Side-chain substitutions in an antibody Fv against the RimM PRC barrel

The site on the PRC barrel domain of ribosome maturation factor RimM from Prochlorococcus marinus posed a problem of mixed chemistry. A short helix and nearby strands and loops set acids, lysines and histidines among hydrophobic side chains, so a binder had to cover nonpolar surface while replacing the water around polar groups. All structures and effects on binding were computed rather than measured, and each outcome reflects a structure prediction model's assessment of the interface.

Target sequence: KDEYHYHDLIGLEARRGPSKALIGYVTDLIKGGNDLLEIELVEGKKVLVPFVKEIVPEIEIKEKWLLINPPPGL

Starting Fv: VH: QVQLQESGPGLVKPSQTLSLTCSFSGFSLATTPGGYGWIRQPSGKGLEWLAYIVGLNTTYYNPSLKSRLTISKDTSKNQVSLKITSVTAADTAVYFCARLQGDEDDYWGQGTLVTVSS VL: DIQMTQSTSSLSASVGDRVTITCRASQRINNYLAWYQQKPGKAVKLLIYYADKLQSGVPSRFSGSGSGTDYTLTISSLQQEDFATYFCQQYYNKYLTFGQGTKLEIK

The predicted pose of the binder on its target:
Amino acid sequence: KDEYHYHDLIGLEARRGPSKALIGYVTDLIKGGNDLLEIELVEGKKVLVPFVKEIVPEIEIKEKWLLINPPPGL
Amino acid sequence: QVQLQESGPGLVKPSQTLSLTCSFSGFSLATTPGGYGWIRQPSGKGLEWLAYIVGLNTTYYNPSLKSRLTISKDTSKNQVSLKITSVTAADTAVYFCARLQGDEDDYWGQGTLVTVSS
Amino acid sequence: DIQMTQSTSSLSASVGDRVTITCRASQRINNYLAWYQQKPGKAVKLLIYYADKLQSGVPSRFSGSGSGTDYTLTISSLQQEDFATYFCQQYYNKYLTFGQGTKLEIK
């Protein structure tokens, strides 16, 4: 089972879509009943996304990025 | 080759603001993910973490010093900076900047001595 | 906060010796621990990250071990260039802390 710690994720690029376009950076992992990933978007706004496979389908620790599949309305 | 170079004033009088700059070469802060921070070491003593910046503007500070510290990042100049307000003799130390991601790409600068003296 | 304790402040050894340096955390840190080498007038050098992973360019005579609260840096056959001060550091949480250091000296 894949478990990730704050320091595994903070600083990674957040990317979206087939082009893997940069949308922001991971700035926090908020542990709780439902883990949330904090993303600082390139325009400066911060968003929280559920840290689940459906929303974050791919994580590349060595290449320093992860893929975000945001929910509708984000 | 990645290099980090601290620069600072050398000597600062008590009550003034200490300003430090870390210049990066061999990579770009604009395109290289990771967290960057500052650590200090008083003569003959241990290391004390001061501040950490990640992403564009997300900052974390040593709680015991938080009210006096400001860390910032300027990707156009490829620099990370630290300010410490209201310095005293207790702030005399060698100051290091570093990449502090906790992975194989972490690296520290050589350090710069700052002396706080009347 | 998480306190890191290196119980030995100074250790004497000879070239060729096997040396161990210990570090204890005040709580479990799940292997989020680094070891650093510091020589006078030189940059601080990362040796080991994630408790047991050797940094690139670090000689294989260095190794890390441990878990939970108790961690060890081992130098299997001490070389002249290894006389330095060694620090452990936890990065389990956002508030990074260091051990006070262990100075390794020529016997």

Binder residues carry the prefix H: (heavy chain) or L: (light chain), and target residues carry none. Numbering is sequential along each chain and follows no antibody scheme. The starting Fv served as the first lead.

Following H:P33Y, the Fv was predicted to bind more weakly, and proline was retained. In CDR-H1, H:Pro33 had rested against Glu13 and Lys64. Tyrosine kept Lys64 but traded Glu13 for Gly11, Leu12 and a hydrogen bond to the Ile10 backbone. The salt bridge from H:Asp105 to Lys64 was among the contacts lost, suggesting that the larger ring fitted at its neighbours' expense.

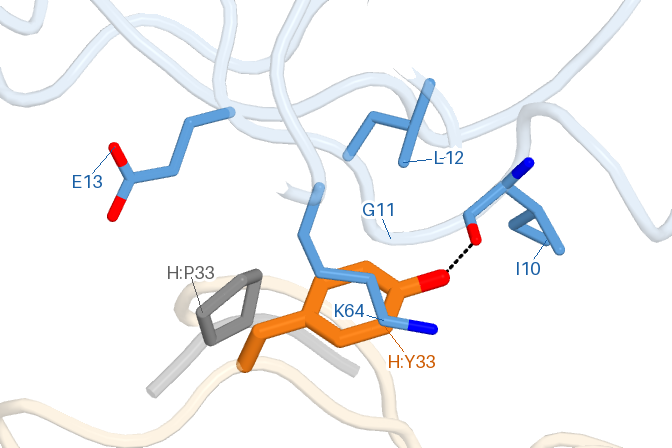
H:P33Y near Ile10, Glu13 and Lys64, with the old side chain gray, the new one orange and target residues blue. Only one of the repeated predictions is pictured each time, with dashes for its possible hydrogen bonds; the text counts only contacts that most of the models share.

The mutant with L:Y32D was a stronger predicted hit and became the current lead. This CDR-L1 tyrosine had lain against His5 and hydrogen-bonded to Asp8. Aspartate gave up Asp8 but stayed against His5 and formed a hydrogen bond with it. A carboxylate is a good partner for imidazole, which may explain the gain, although H:Tyr52 also gained contact with His7, and H:Thr58 with Glu40.

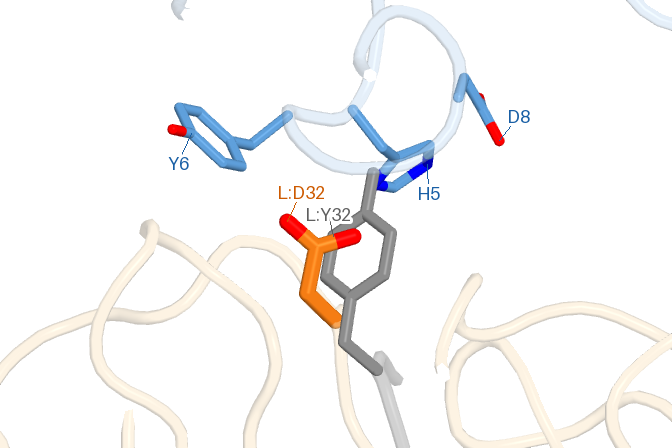
L:Y32D beside His5, Tyr6 and Asp8.

With H:G35Q in place, the Fv outperformed the current lead in the model, and the substitution was carried forward. Glycine at this CDR-H1 position had made no consistent target contact. Glutamine hydrogen-bonded to His7 and leaned on Ile10, apparently filling unused space beside the target helix.

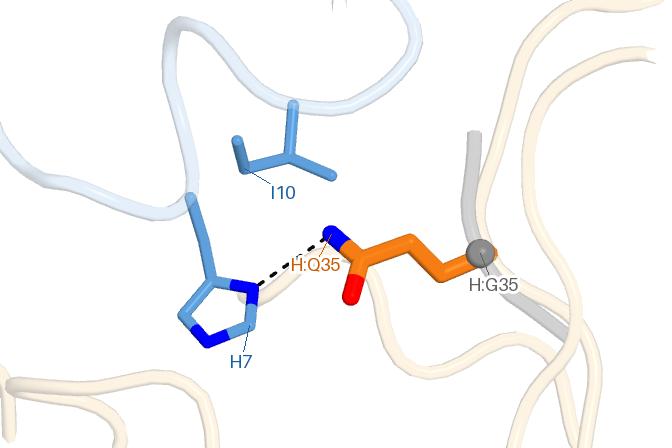
H:G35Q with His7 and Ile10.

The H:N57R substitution in CDR-H2 was neutral for predicted binding and was not kept. Both residues bonded to Glu40 through their own backbone, an interaction that probably depended little on the side chain.

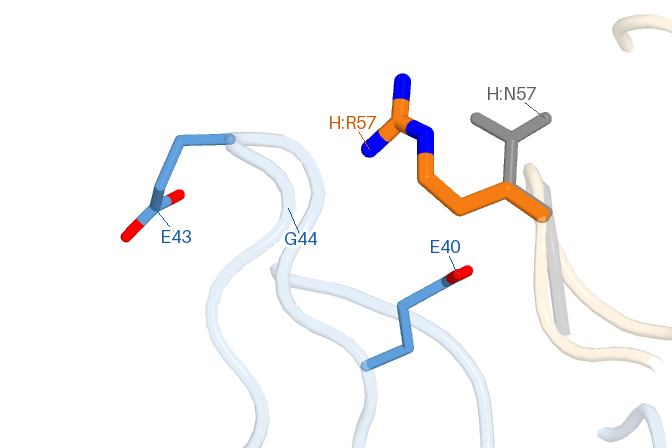
H:N57R near Glu40, Glu43 and Gly44.

By the model's reckoning, the H:Q101L mutant bound about as well as the current lead, which stayed in place. In CDR-H3, glutamine had hydrogen-bonded to the backbone of His7 and Ile10, whereas leucine only grazed His7 and Lys64. H:Gln35 picked up bonds to the same stretch of backbone, which may have offset the loss.

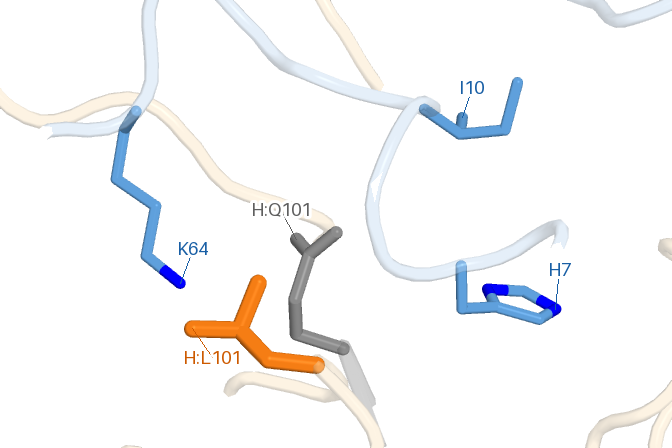
H:Q101L with His7, Ile10 and Lys64.

Following H:Y60H, computed binding was about as strong as before, and tyrosine was retained. Histidine preserved the hydrogen bond from this CDR-H2 position to the Thr27 backbone, so either polar ring seemed adequate.

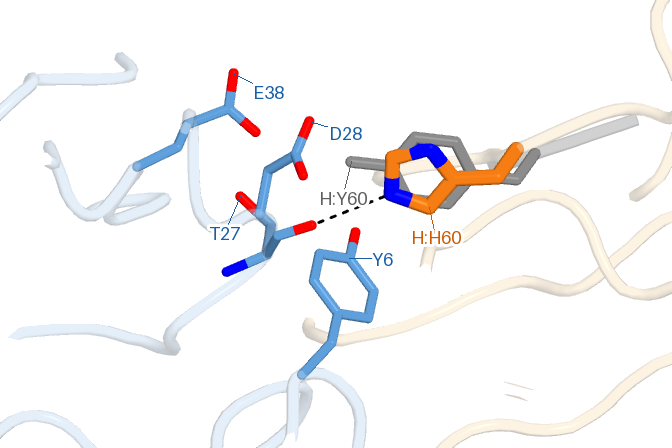
H:Y60H among Tyr6, Thr27, Asp28 and Glu38.

The mutant with L:Y91Q was a slightly weaker predicted hit than the current lead and was set aside. The CDR-L3 tyrosine had packed against His7, while glutamine merely brushed Tyr6 and His7. A broad aromatic face probably covered the imidazole better than a flexible amide did.

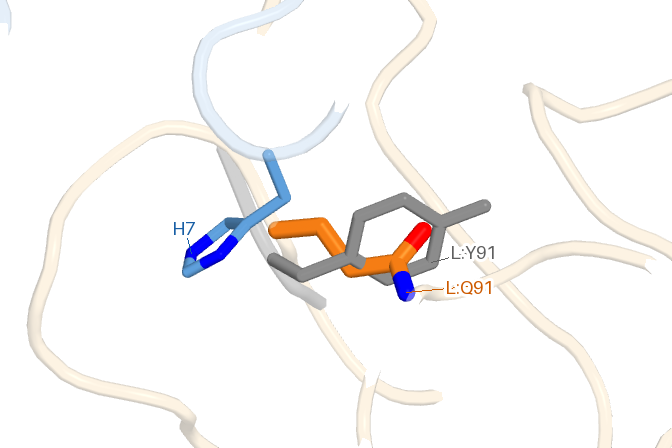
L:Y91Q beside His7.

With L:K94R in place, the Fv was predicted to underperform the current lead, so lysine stayed. Both residues at this CDR-L3 position lay against Tyr6 and formed a salt bridge with Asp28. The contacts did not explain the difference.

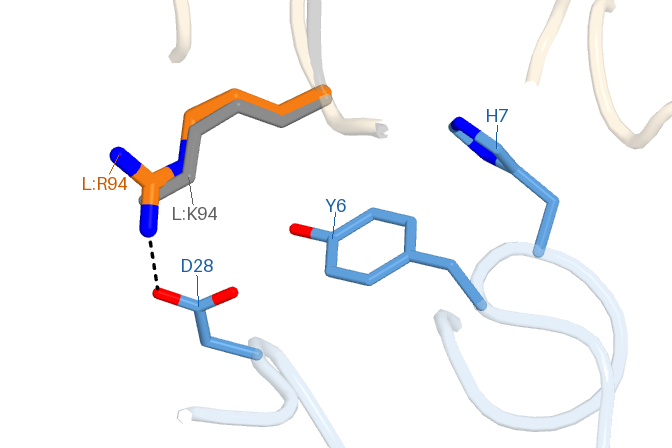
L:K94R with Tyr6, His7 and Asp28.

The H:Q35K substitution helped predicted binding and was added to the current lead. Glutamine had bonded to His7 and touched Ile10, whereas lysine packed along both residues and hydrogen-bonded to their backbone. Its longer hydrocarbon chain plausibly supplied the packing while delivering an ammonium group to carbonyls near the end of the helix, where positive charge is often favourable.

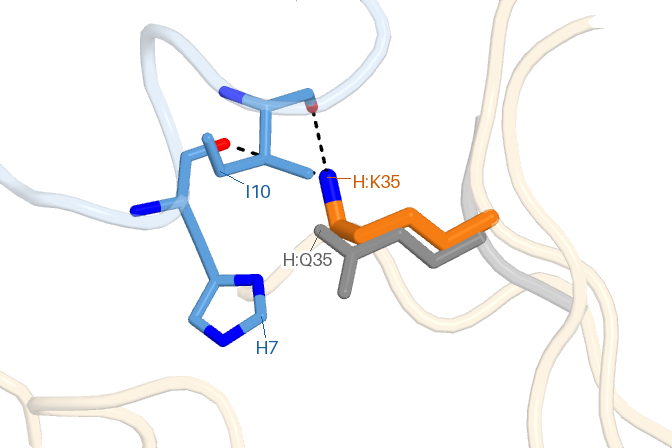
H:Q35K with His7 and Ile10.

By the model's reckoning, the L:N93G mutant was about as good a binder as the current lead, and it was not adopted. This CDR-L3 residue bonded to His7 through its own backbone, and the bond survived removal of the side chain.

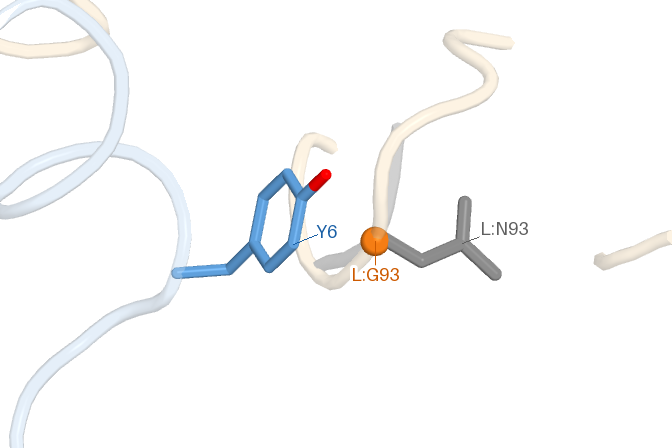
L:N93G near Tyr6.

Following H:N57R, now tested alongside H:Lys35, predicted binding was again essentially unchanged, and asparagine remained. Arginine kept the backbone bond to Glu40 and also reached Gly44, touching it and bonding to its backbone. The salt bridge from H:Glu104 to Lys62 disappeared, perhaps cancelling any benefit.

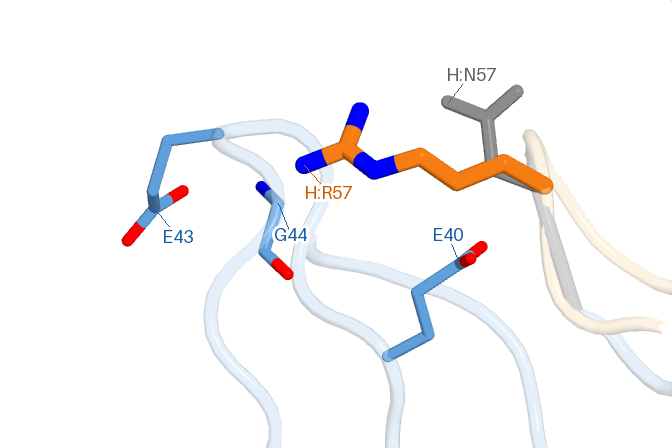
H:N57R beside Glu40, Glu43 and Gly44.

The mutant with L:D32H was a weaker computed hit than the current lead and was dropped. Histidine left His5, the partner of the aspartate, to pack and hydrogen-bond with Tyr4 and Asp8, while H:Lys35 lost its hold on His7. Tyrosine and histidine had now each bonded to Asp8 and fared worse than aspartate, suggesting that a bond to His5 was more useful here.

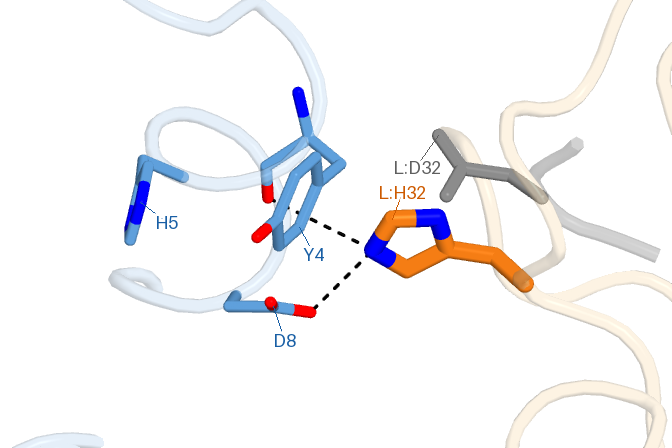
L:D32H with Tyr4, His5 and Asp8.

With H:K35Y in place, the Fv fell short of the current lead in the prediction, and lysine was kept. Tyrosine still touched Ile10 but lost the His7 packing and the bonds to the target backbone. Size alone therefore seemed insufficient, and a rigid ring probably could not position its hydrogen-bond donor as lysine had.

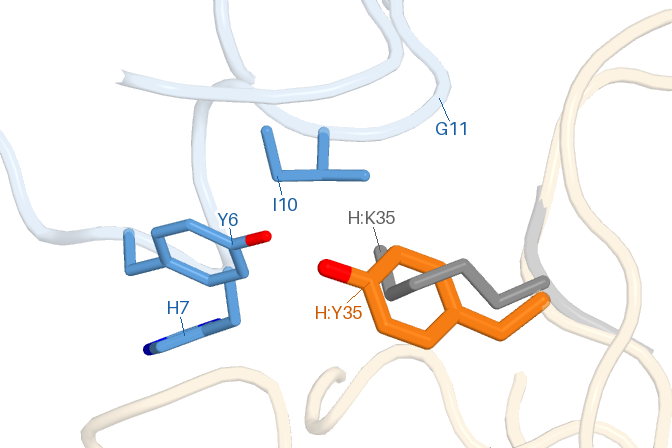
H:K35Y among Tyr6, His7, Ile10 and Gly11.

The H:P33R substitution hurt predicted binding and was discarded. Arginine touched Glu13 without forming a salt bridge and lost the contact that proline had made with Lys64. The bonds from H:Lys35 to the target backbone also disappeared. Since tyrosine had been unfavourable too, the compact, constrained proline may have helped to position CDR-H1.

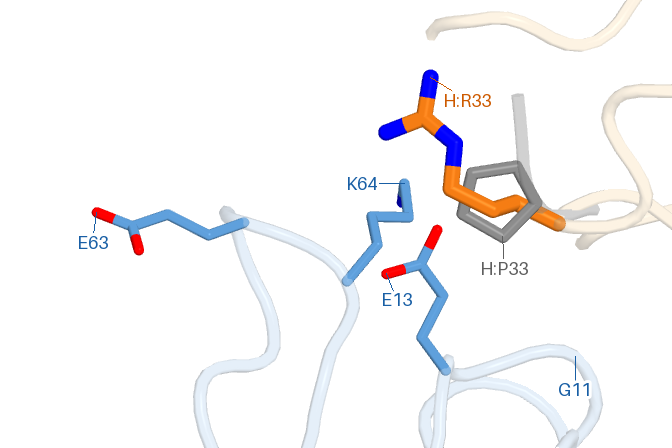
H:P33R near Gly11, Glu13, Glu63 and Lys64.

By the model's reckoning, the H:L56P mutant was a weaker binder than the current lead, so leucine stayed. In CDR-H2, it had nestled against Tyr25, Glu40 and Val42, with its backbone bonded to Glu40. Proline lost Val42 and that bond, consistent with its shorter reach and lack of an amide hydrogen.

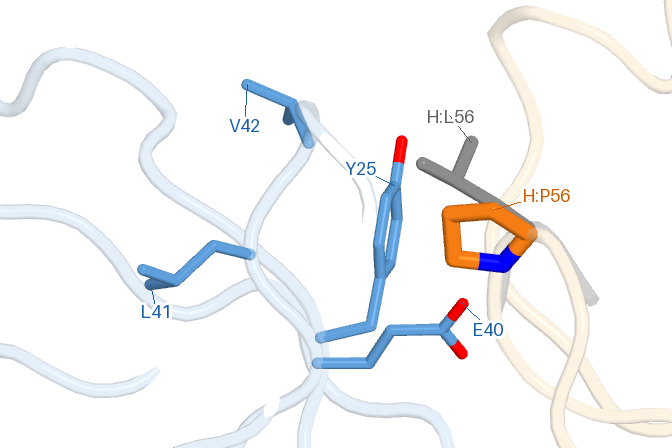
H:L56P with Tyr25, Glu40, Leu41 and Val42.

Following H:T31E, the Fv was expected to bind about as strongly as before, and the substitution was not retained. The CDR-H1 threonine had only skimmed Glu13, and glutamate found no lasting partner, suggesting a peripheral position.

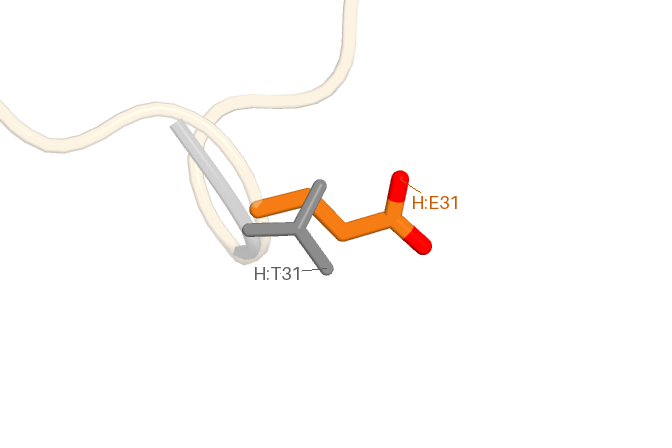
H:T31E, with no target residue close enough to be drawn.

The best design overall carried L:Y32D + H:G35K, the latter reached by way of glutamine. It was predicted to bind far better than the starting Fv, and its interface was modelled with confidence.

Final Fv: VH: QVQLQESGPGLVKPSQTLSLTCSFSGFSLATTPGKYGWIRQPSGKGLEWLAYIVGLNTTYYNPSLKSRLTISKDTSKNQVSLKITSVTAADTAVYFCARLQGDEDDYWGQGTLVTVSS VL: DIQMTQSTSSLSASVGDRVTITCRASQRINNDLAWYQQKPGKAVKLLIYYADKLQSGVPSRFSGSGSGTDYTLTISSLQQEDFATYFCQQYYNKYLTFGQGTKLEIK

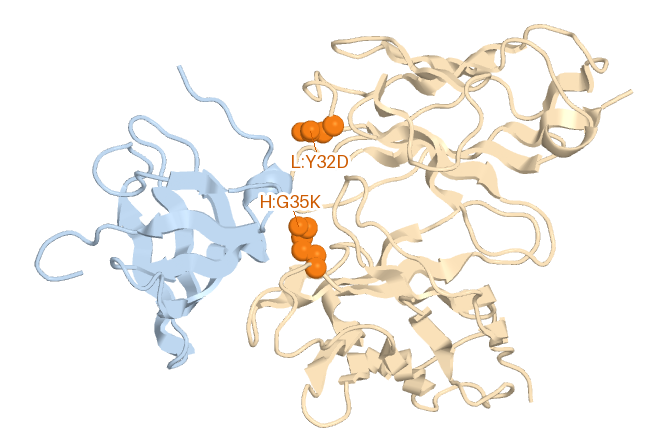
The final complex, with the target pale blue, the binder pale orange and side chains that differ from the start as orange spheres.

Taken together, the predictions favoured a binder that closely engaged the target from His5 to Ile10. This called for a small carboxylate, L:Asp32, at His5, and a long, flexible cationic donor, H:Lys35, at the backbone of His7 and Ile10. H:Tyr52, L:Tyr91 and L:Leu96 packed around His7. Along the strands, hydrophobic H:Val54 and H:Leu56 covered Thr27 and Tyr25, while the CDR-H2 backbone bonded to Glu40. Complementary charges completed the interface, with L:Lys94 at Asp28 and the CDR-H3 acids H:Asp103, H:Glu104 and H:Asp105 at Lys62 and Lys64, although those acids were never varied.

The substitutions tried at H:Thr31, H:Asn57, H:Tyr60, H:Gln101 and L:Asn93 were tolerated without predicted gain. The predictions disfavoured bulky replacements for H:Pro33, aromatic rings in place of L:Asp32 or H:Lys35, proline in place of H:Leu56, arginine in place of L:Lys94 and, slightly, glutamine in place of L:Tyr91.